# Swapping residues in a minibinder for a Helicobacter pylori protein

The target is an ATP/GTP-binding protein from Helicobacter pylori.

Target sequence: METHLRDFEAEAKNDVKEYCTDLRKELGKQDFASGVLSKLKNDMQNLKNQVQNKEQSIAQIDAQIKALKGIQ

Starting binder: PSRRRRRRLRREVDAARDALREAARRGDRDAVRDRIDAFEELAGQDARYYVVFLRLDRAPGYEDDDDLEEAVERIFDSQ

Here is the predicted structure of the unmutated complex.
Amino acid sequence: METHLRDFEAEAKNDVKEYCTDLRKELGKQDFASGVLSKLKNDMQNLKNQVQNKEQSIAQIDAQIKALKGIQ
Amino acid sequence: PSRRRRRRLRREVDAARDALREAARRGDRDAVRDRIDAFEELAGQDARYYVVFLRLDRAPGYEDDDDLEEAVERIFDSQ
């Protein structure tokens, strides 16, 4: 069953949509350039932290798969 | 194969994001609007791999991100 992959894909689509929506909100402001650059910088910081957390999650999933297959 | 297609998409999304950053740095509202539209269109073609790609652009050791992409593919292939 691909429920795990489906949840990941749905989350990713929402992330792209929300990211672009937030960028467009900044575009409507008079000082849009500062807001866009700030959002790009802030997203880099948040994604750095999320990458570290997901690397841990990926490693855990990989270990579970190896245990199920009997691969040491 | 999907791996070559994903690598091409990664390069295009990287270029689109760089163009977006440069347009914002110049203060060019029309260019920023066009670059947001282009970015959303490209990223929407494969959102799962766009999330991985977004992380590659922000992770330390950017040129080593093949390991992260391979780990994600390994997980999906084992499902």

All structures and outcomes here are computed predictions, not laboratory measurements.

## I36W + R58E

Q: In the binder's second helix, I36 nestles against target L23, R24 and L27, while R58 grazes target K48. Does I36W + R58E raise predicted binding?

A: It doesn't; it lowers it sharply, and the variant has no reliable placement on the target. Tryptophan may be too bulky for the space isoleucine fills, though the charge reversal at 58 could contribute. The starting binder remains the parent sequence, on which new swaps are made.

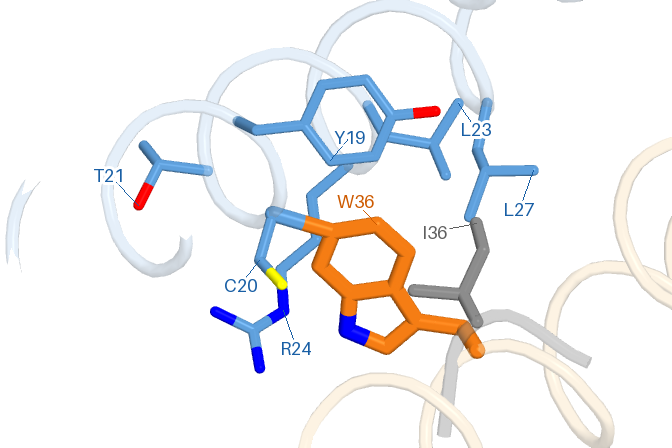
I36W near target L23, R24 and L27, with the old side chain gray, the new one orange and target residues blue. The close-ups each come from a single predicted structure, whose polar contacts are dashed; the discussion ignores those that don't recur across predictions.

## A24G + D37R

Q: Binder A24, in the first helix, touches target V36 and L37. Binder D37, in the second, forms a salt bridge with target R24. What happens to binding when the binder carries A24G + D37R?

A: Binding is predicted to deteriorate, and no convincing complex emerges. Arginine would put a positive charge beside target R24, while glycine removes a packing methyl group and tends to loosen helices. Either could explain the loss, and neither is kept.

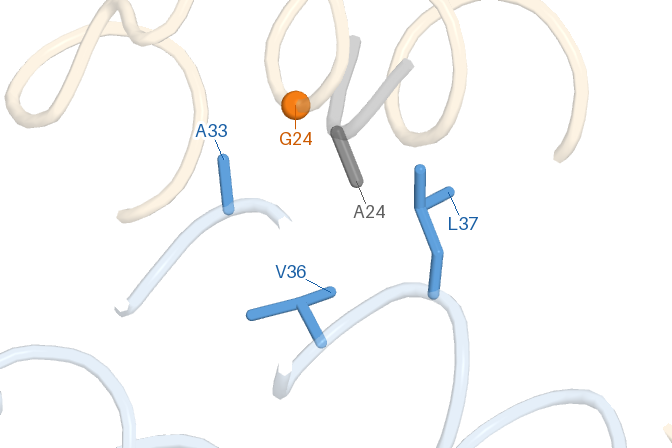
A24G beside target A33, V36 and L37.

## L54W

Q: Binder L54, late in the second helix, rests against target L47. What does L54W do to binding?

A: Nothing notable; predicted binding holds steady. Tryptophan meets the same target leucine, which suggests there is room for a larger hydrophobic group but little to gain from it. The parent sequence keeps L54.

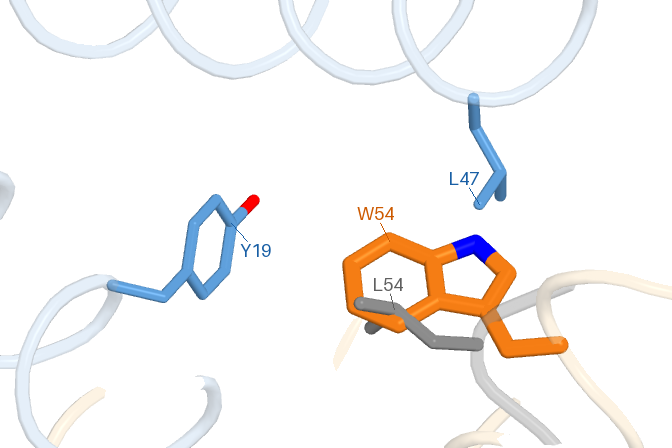
L54W with target Y19 and L47.

## R21Y

Q: From the first helix, binder R21 only brushes target L37, L40 and M44. How is the thermodynamic favorability of binding affected by R21Y?

A: It is essentially unaffected in the prediction. The binder shifts, and tyrosine settles against target L37 and L40. An aromatic ring seems well suited to these leucines, so the contacts don't explain the lack of benefit. R21 stays.

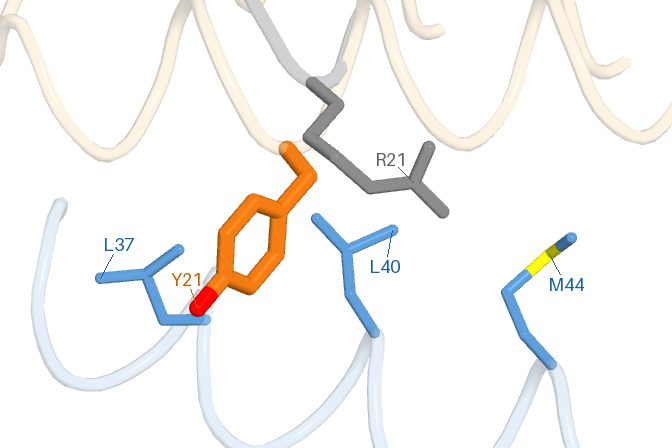
R21Y alongside target L37, L40 and M44.

## E40W

Q: Midway along the second helix, binder E40 lies against target C20 and forms a salt bridge with target R24. What is the expected binding outcome of E40W?

A: Probably diminished binding, with no dependable bound structure predicted. Tryptophan is bulky and cannot supply the negative charge that pairs with the target's arginine, a plausible reason for the decline. The swap is dropped.

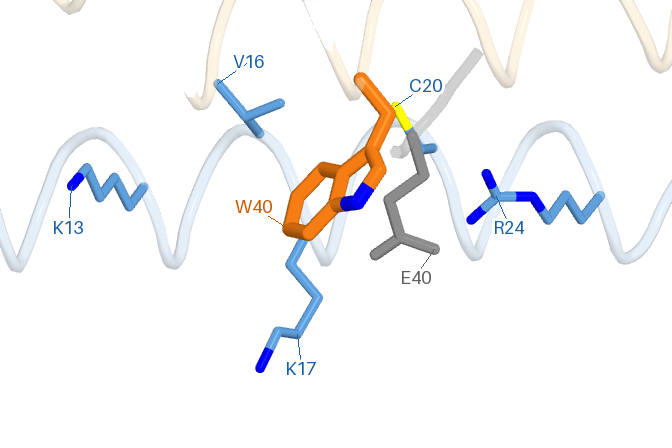
E40W among target V16, K17, C20 and R24.

## R29Q + E40R

Q: At the start of the second helix, binder R29 hydrogen-bonds to the backbone of target L27 and K29 and leans on target F32. Binder E40 contacts target C20 and R24. Would R29Q + E40R be a step backward?

A: Yes, predicted binding worsens greatly, and the binder's position becomes uncertain. E40R would turn attraction to target R24 into repulsion, making it a natural suspect, but its effect cannot be separated from that of R29Q. Both are discarded.

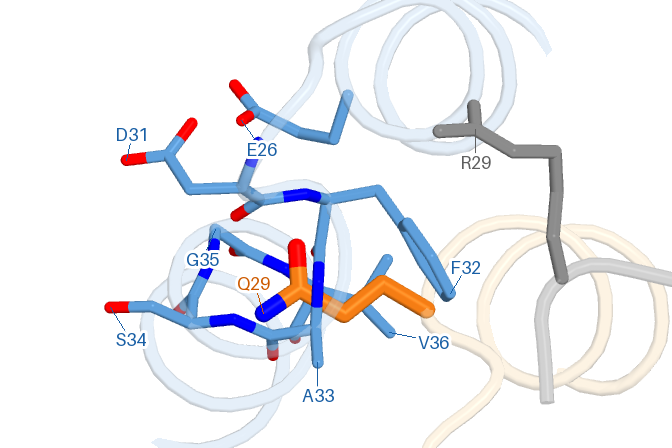
An overlay of R29Q near target E26, F32 and V36.

## R17D + A43E

Q: Binder R17, in the first helix, skims target M44, and binder A43, in the second, sits against target V16. Does R17D + A43E raise predicted binding?

A: It doesn't; it lowers it, leaving no clear binding arrangement. Glutamate may push a charge against the target's nonpolar valine, and aspartate is a poor helix former. With the cause unresolved, the parent sequence stands.

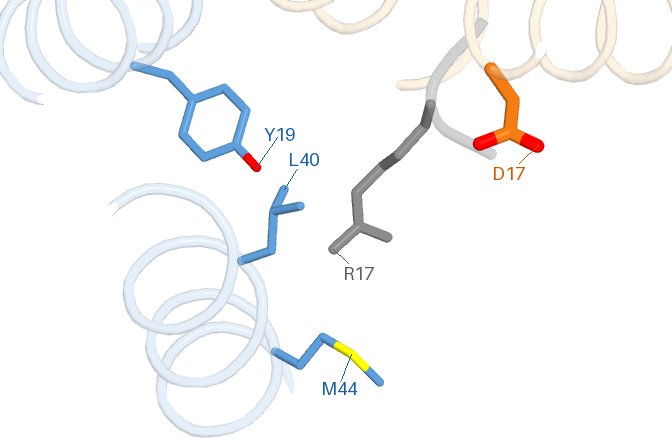
An overlay of R17D with target Y19, L40 and M44.

## Y50R

Q: Binder Y50, in the second helix, has no consistent contact with the target. What happens to binding when the binder carries Y50R?

A: Binding is predicted to improve. The binder repositions, and R50 forms a salt bridge with target E55. A long, positively charged side chain apparently engages an acidic partner that tyrosine leaves unused. This variant becomes the parent sequence.

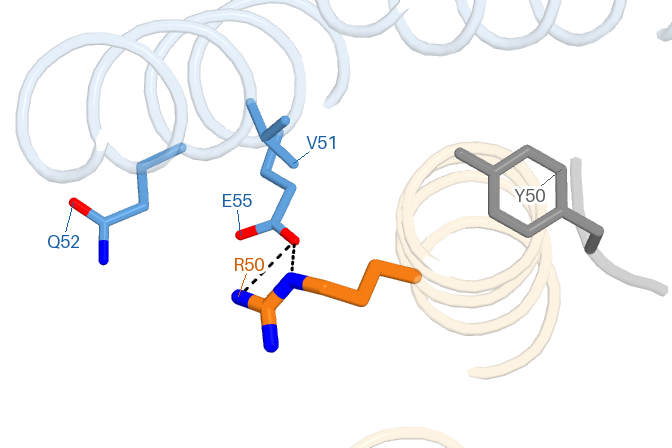
An overlay of Y50R with target V51, Q52 and E55.

## D28V + E40Q

Q: Binder D28, in the loop between the first two helices, makes glancing contact with target F32. Binder E40 still meets target C20 and R24. What does D28V + E40Q do to binding?

A: It weakens predicted binding severely, and no trustworthy complex appears. Glutamine is about the size of glutamate but neutral, which hints that charge matters at 40. Valine might also disturb the loop, so neither swap can be blamed alone. Neither is retained.

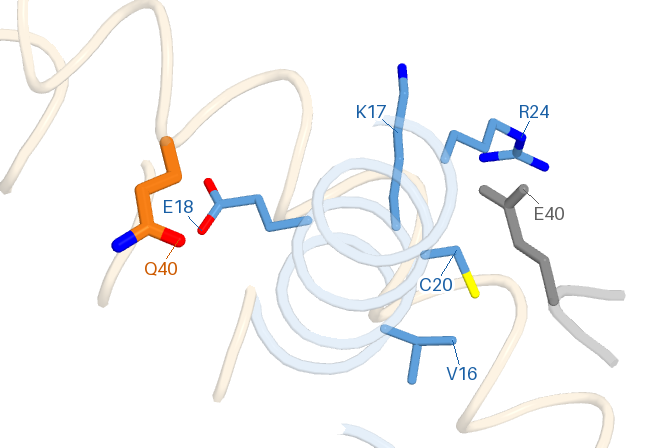
An overlay of E40Q near target K17, C20 and R24.

## L54Y

Q: In the current parent sequence, binder L54 lies against target E55. How is the thermodynamic favorability of binding affected by L54Y?

A: It is computed to stay about level. Tyrosine contacts target L47 and V51 instead, while binder R48 loses its contact with target E9. The gains and losses may cancel. As with tryptophan, an aromatic ring is tolerated here, but leucine stays.

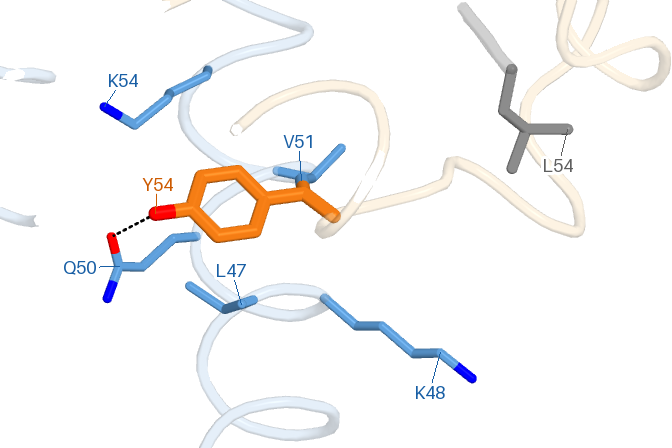
An overlay of L54Y beside target L47, V51 and K54.

## A24R

Q: The methyl group of binder A24 tucks against target V36 and L37. What is the expected binding outcome of A24R?

A: Probably much poorer binding, with no well-defined complex predicted. A long, charged side chain likely fits badly against this close hydrophobic surface. Because the swap is made alone, it gives direct support for keeping alanine.

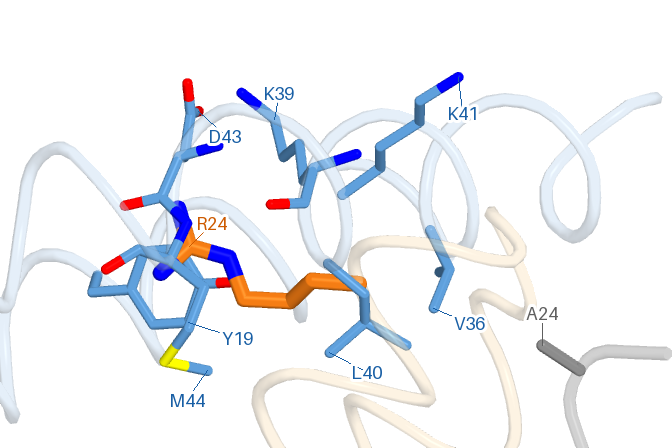
An overlay of binder A24R among target V36, K39, L40 and K41.

## F39N + A47G

Q: In the second helix, binder F39 fits against target Y19, C20 and M44, and binder A47 touches target A12. Would F39N + A47G be a step backward?

A: Yes, a large one for predicted binding, and the binder cannot be placed reliably. Both swaps remove hydrophobic surface: asparagine trades a ring for a small polar group, and glycine has no side chain. Both may also weaken the helix. Their shares are unknown, and the pair is rejected.

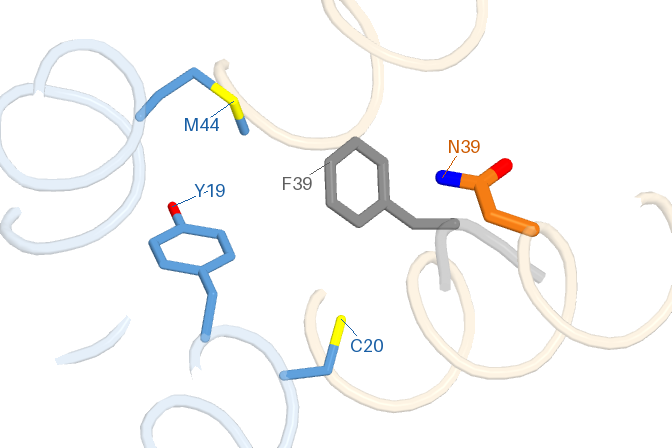
An overlay of F39N with target Y19, C20 and M44.

## A47L + R50Y

Q: Binder A47 contacts target A12, and binder R50 pairs with target E55. Does A47L + R50Y raise predicted binding?

A: It doesn't; it lowers it steeply, leaving the bound geometry unresolved. Returning to tyrosine removes the charge behind the salt bridge, which probably accounts for some of the loss. Leucine's own effect at 47 cannot be read from this pair. The parent sequence is unchanged.

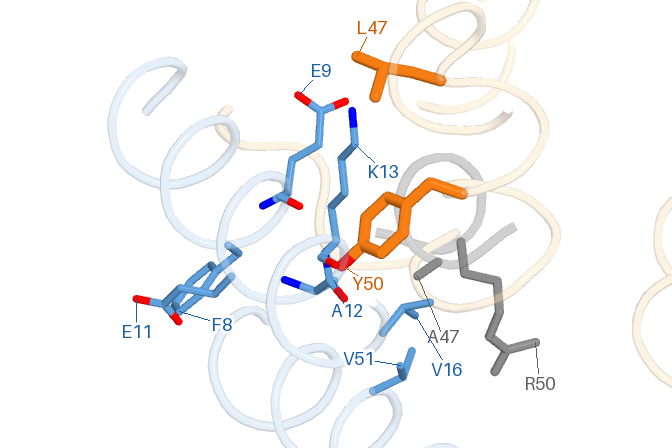
An overlay of A47L + R50Y near target E9, A12, K13 and V51.

## E40Y

Q: Binder E40 rests on target C20 and pairs with target R24. What happens to binding when the binder carries E40Y?

A: Binding is predicted to deteriorate badly, with no credible docked structure. Every variant carrying tryptophan, arginine, glutamine or tyrosine here fares worse, and the two aromatic swaps do so alone. Loss of the negative charge is the simplest shared explanation. E40 stays.

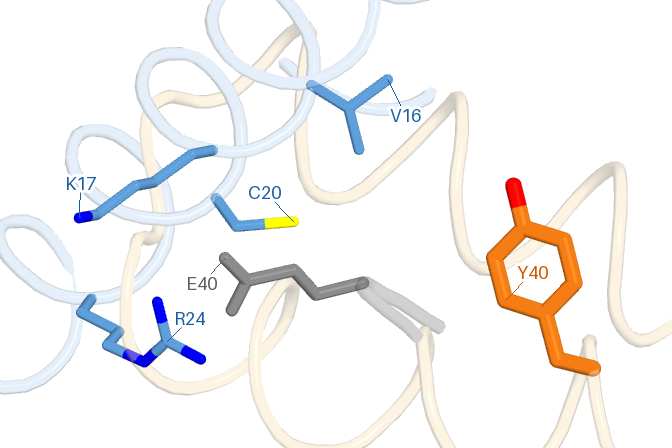
An overlay of E40Y beside target V16, K17, C20 and R24.

## R29W

Q: Binder R29 reaches the backbone of target L27 and K29 with hydrogen bonds and also contacts target F32. What does R29W do to binding?

A: It greatly weakens predicted binding, and the variant finds no settled position. The large, rigid ring may be hard to accommodate where the target chain turns. This variant alone cannot distinguish that from the loss of arginine's contacts. The swap is set aside.

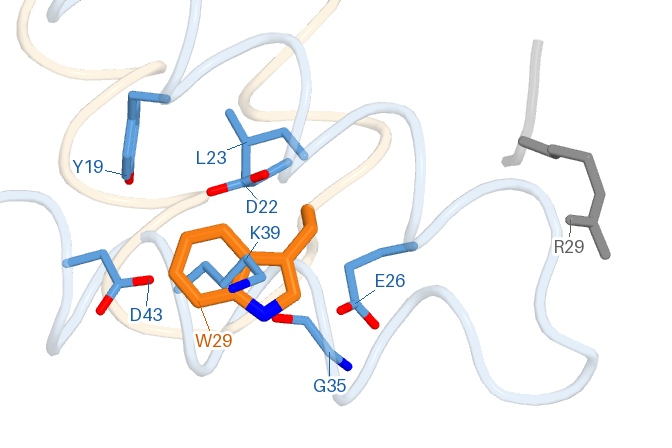
An overlay of R29W near target D22, L23, E26 and K39.

## A47I + R58L

Q: Along the second helix, binder A47 touches target A12, and binder R58 now rests on target A59. How is the thermodynamic favorability of binding affected by A47I + R58L?

A: It goes up substantially in the prediction. The binder shifts, with I47 contacting target E9, A12 and K13, and L58 meeting target M1 and D62. Elsewhere, binder F39 gains target L47, and binder L54 gains target L5 and F8.

The two hydrophobic side chains may help seat the helix more fully along the target, although neither swap is tested alone. Both join R50 in the new parent sequence.

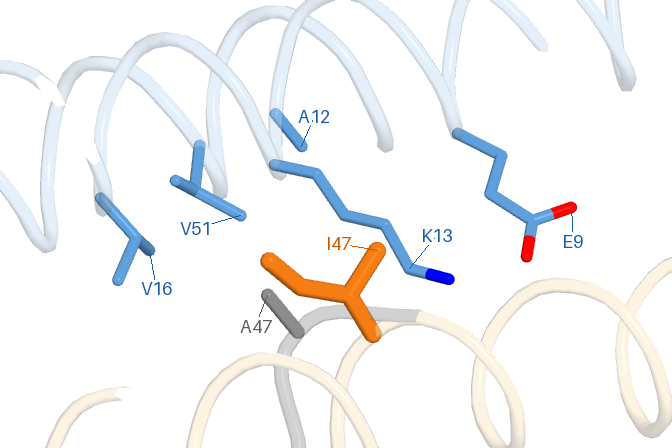
A47I with target E9, A12, K13 and V16.

## R50A

Q: Binder R50 retains its salt bridge with target E55. What is the expected binding outcome of R50A?

A: Greatly diminished binding is predicted. Alanine scarcely reaches target E55. Binder L54 also loses target F8, and binder Y62 loses both its contact with target M1 and its hydrogen bond to target D62. The salt bridge may therefore help hold this whole end of the interface in place. R50 is kept.

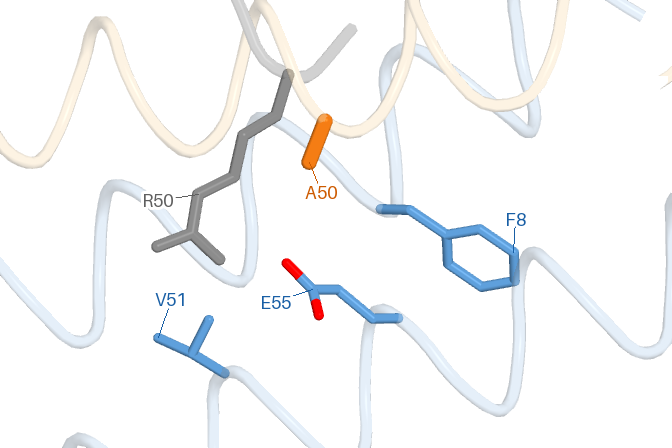
R50A beside target F8, V51 and E55.

## R50W

Q: Binder R50, the partner of target E55, is now exchanged for a large aromatic residue. Would R50W be a step backward?

A: Yes, modelled binding worsens markedly. Tryptophan finds no lasting contact, the binder moves, and its F39 loses target M44 and L47. A potentially repulsive approach between binder R17 and target K48 also disappears, evidently without compensating. Bulk seems no substitute for charge at 50, so arginine remains.

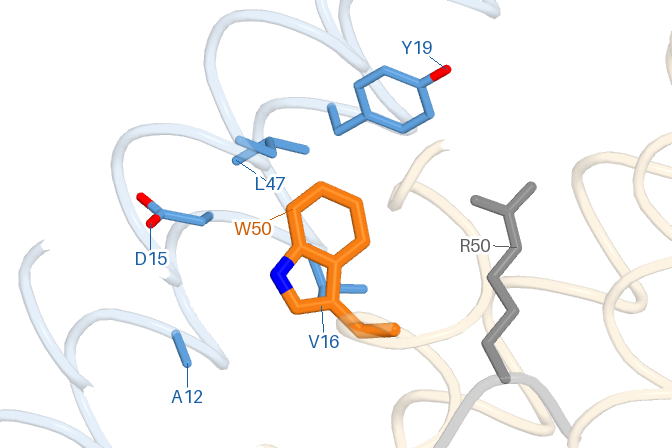
An overlay of R50W near target A12, D15, Y19 and L47.

## D28E + R29P

Q: Binder D28 lightly touches target F32. Binder R29 lies against target L27 and F32 and hydrogen-bonds to the backbone of target L27 and K29. Does D28E + R29P raise predicted binding?

A: It doesn't; predicted binding is flat. E28 still grazes target F32, and P29 rests against it, but the hydrogen bonds vanish and binder V32 loses its contact with that ring.

Those bonds thus appear dispensable, at least in this variant. Proline is compact and often comfortable at the start of a helix, which may explain why it is tolerated where tryptophan, in an earlier parent sequence, is not. Neither swap is carried forward.

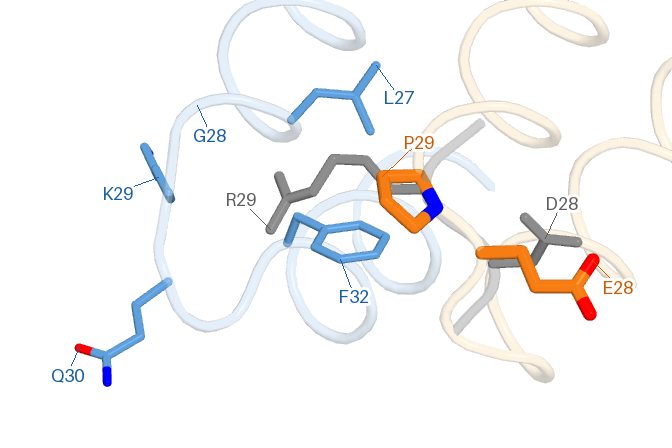
D28E + R29P with target L27, K29 and F32.

## The resulting design

The best design carries A47I + Y50R + R58L. It is predicted to bind far better than the starting binder, and its interface is modelled with confidence.

Final binder: PSRRRRRRLRREVDAARDALREAARRGDRDAVRDRIDAFEELAGQDIRYRVVFLRLDLAPGYEDDDDLEEAVERIFDSQ

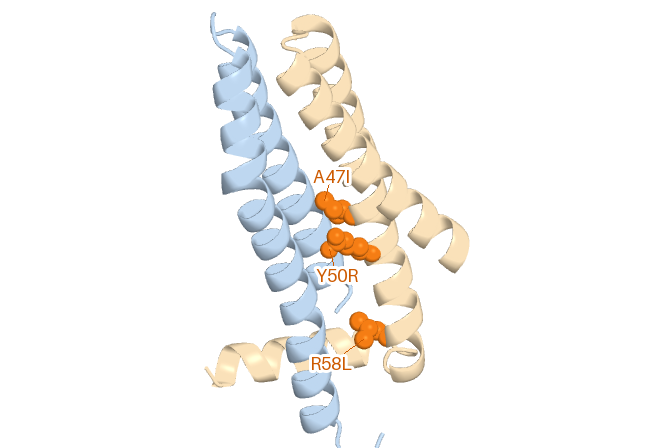
The whole final complex, with the target pale blue, the binder pale orange and the side chains at A47I + Y50R + R58L as orange spheres.

## What this target wants from a binder

The predictions favor a long second helix that combines hydrophobic packing with matched charges. Binder D37 and E40 both pair with target R24, and binder R50 pairs with target E55. Single swaps give the clearest support to glutamate at 40 and arginine at 50. Binder R48 and R55 add modelled salt bridges to target E9 and E2, though no swap tests them.

Around these charges, the predictions favor nonpolar side chains of suitable size on the binder: small alanine at 24, branched isoleucine at 36, aromatic phenylalanine at 39, and isoleucine at 47 together with leucine at 58. Of these positions, only 24 is tested alone. Binder positions 21 and 54 accept aromatic rings without a predicted gain.

The changes to avoid, according to the predictions, are removing the charge at binder position 40 or 50, placing arginine at 24, and placing tryptophan at 29. Paired swaps also caution against positive charges facing target R24, extra bulk at binder position 36, and polar groups at 39 or 43.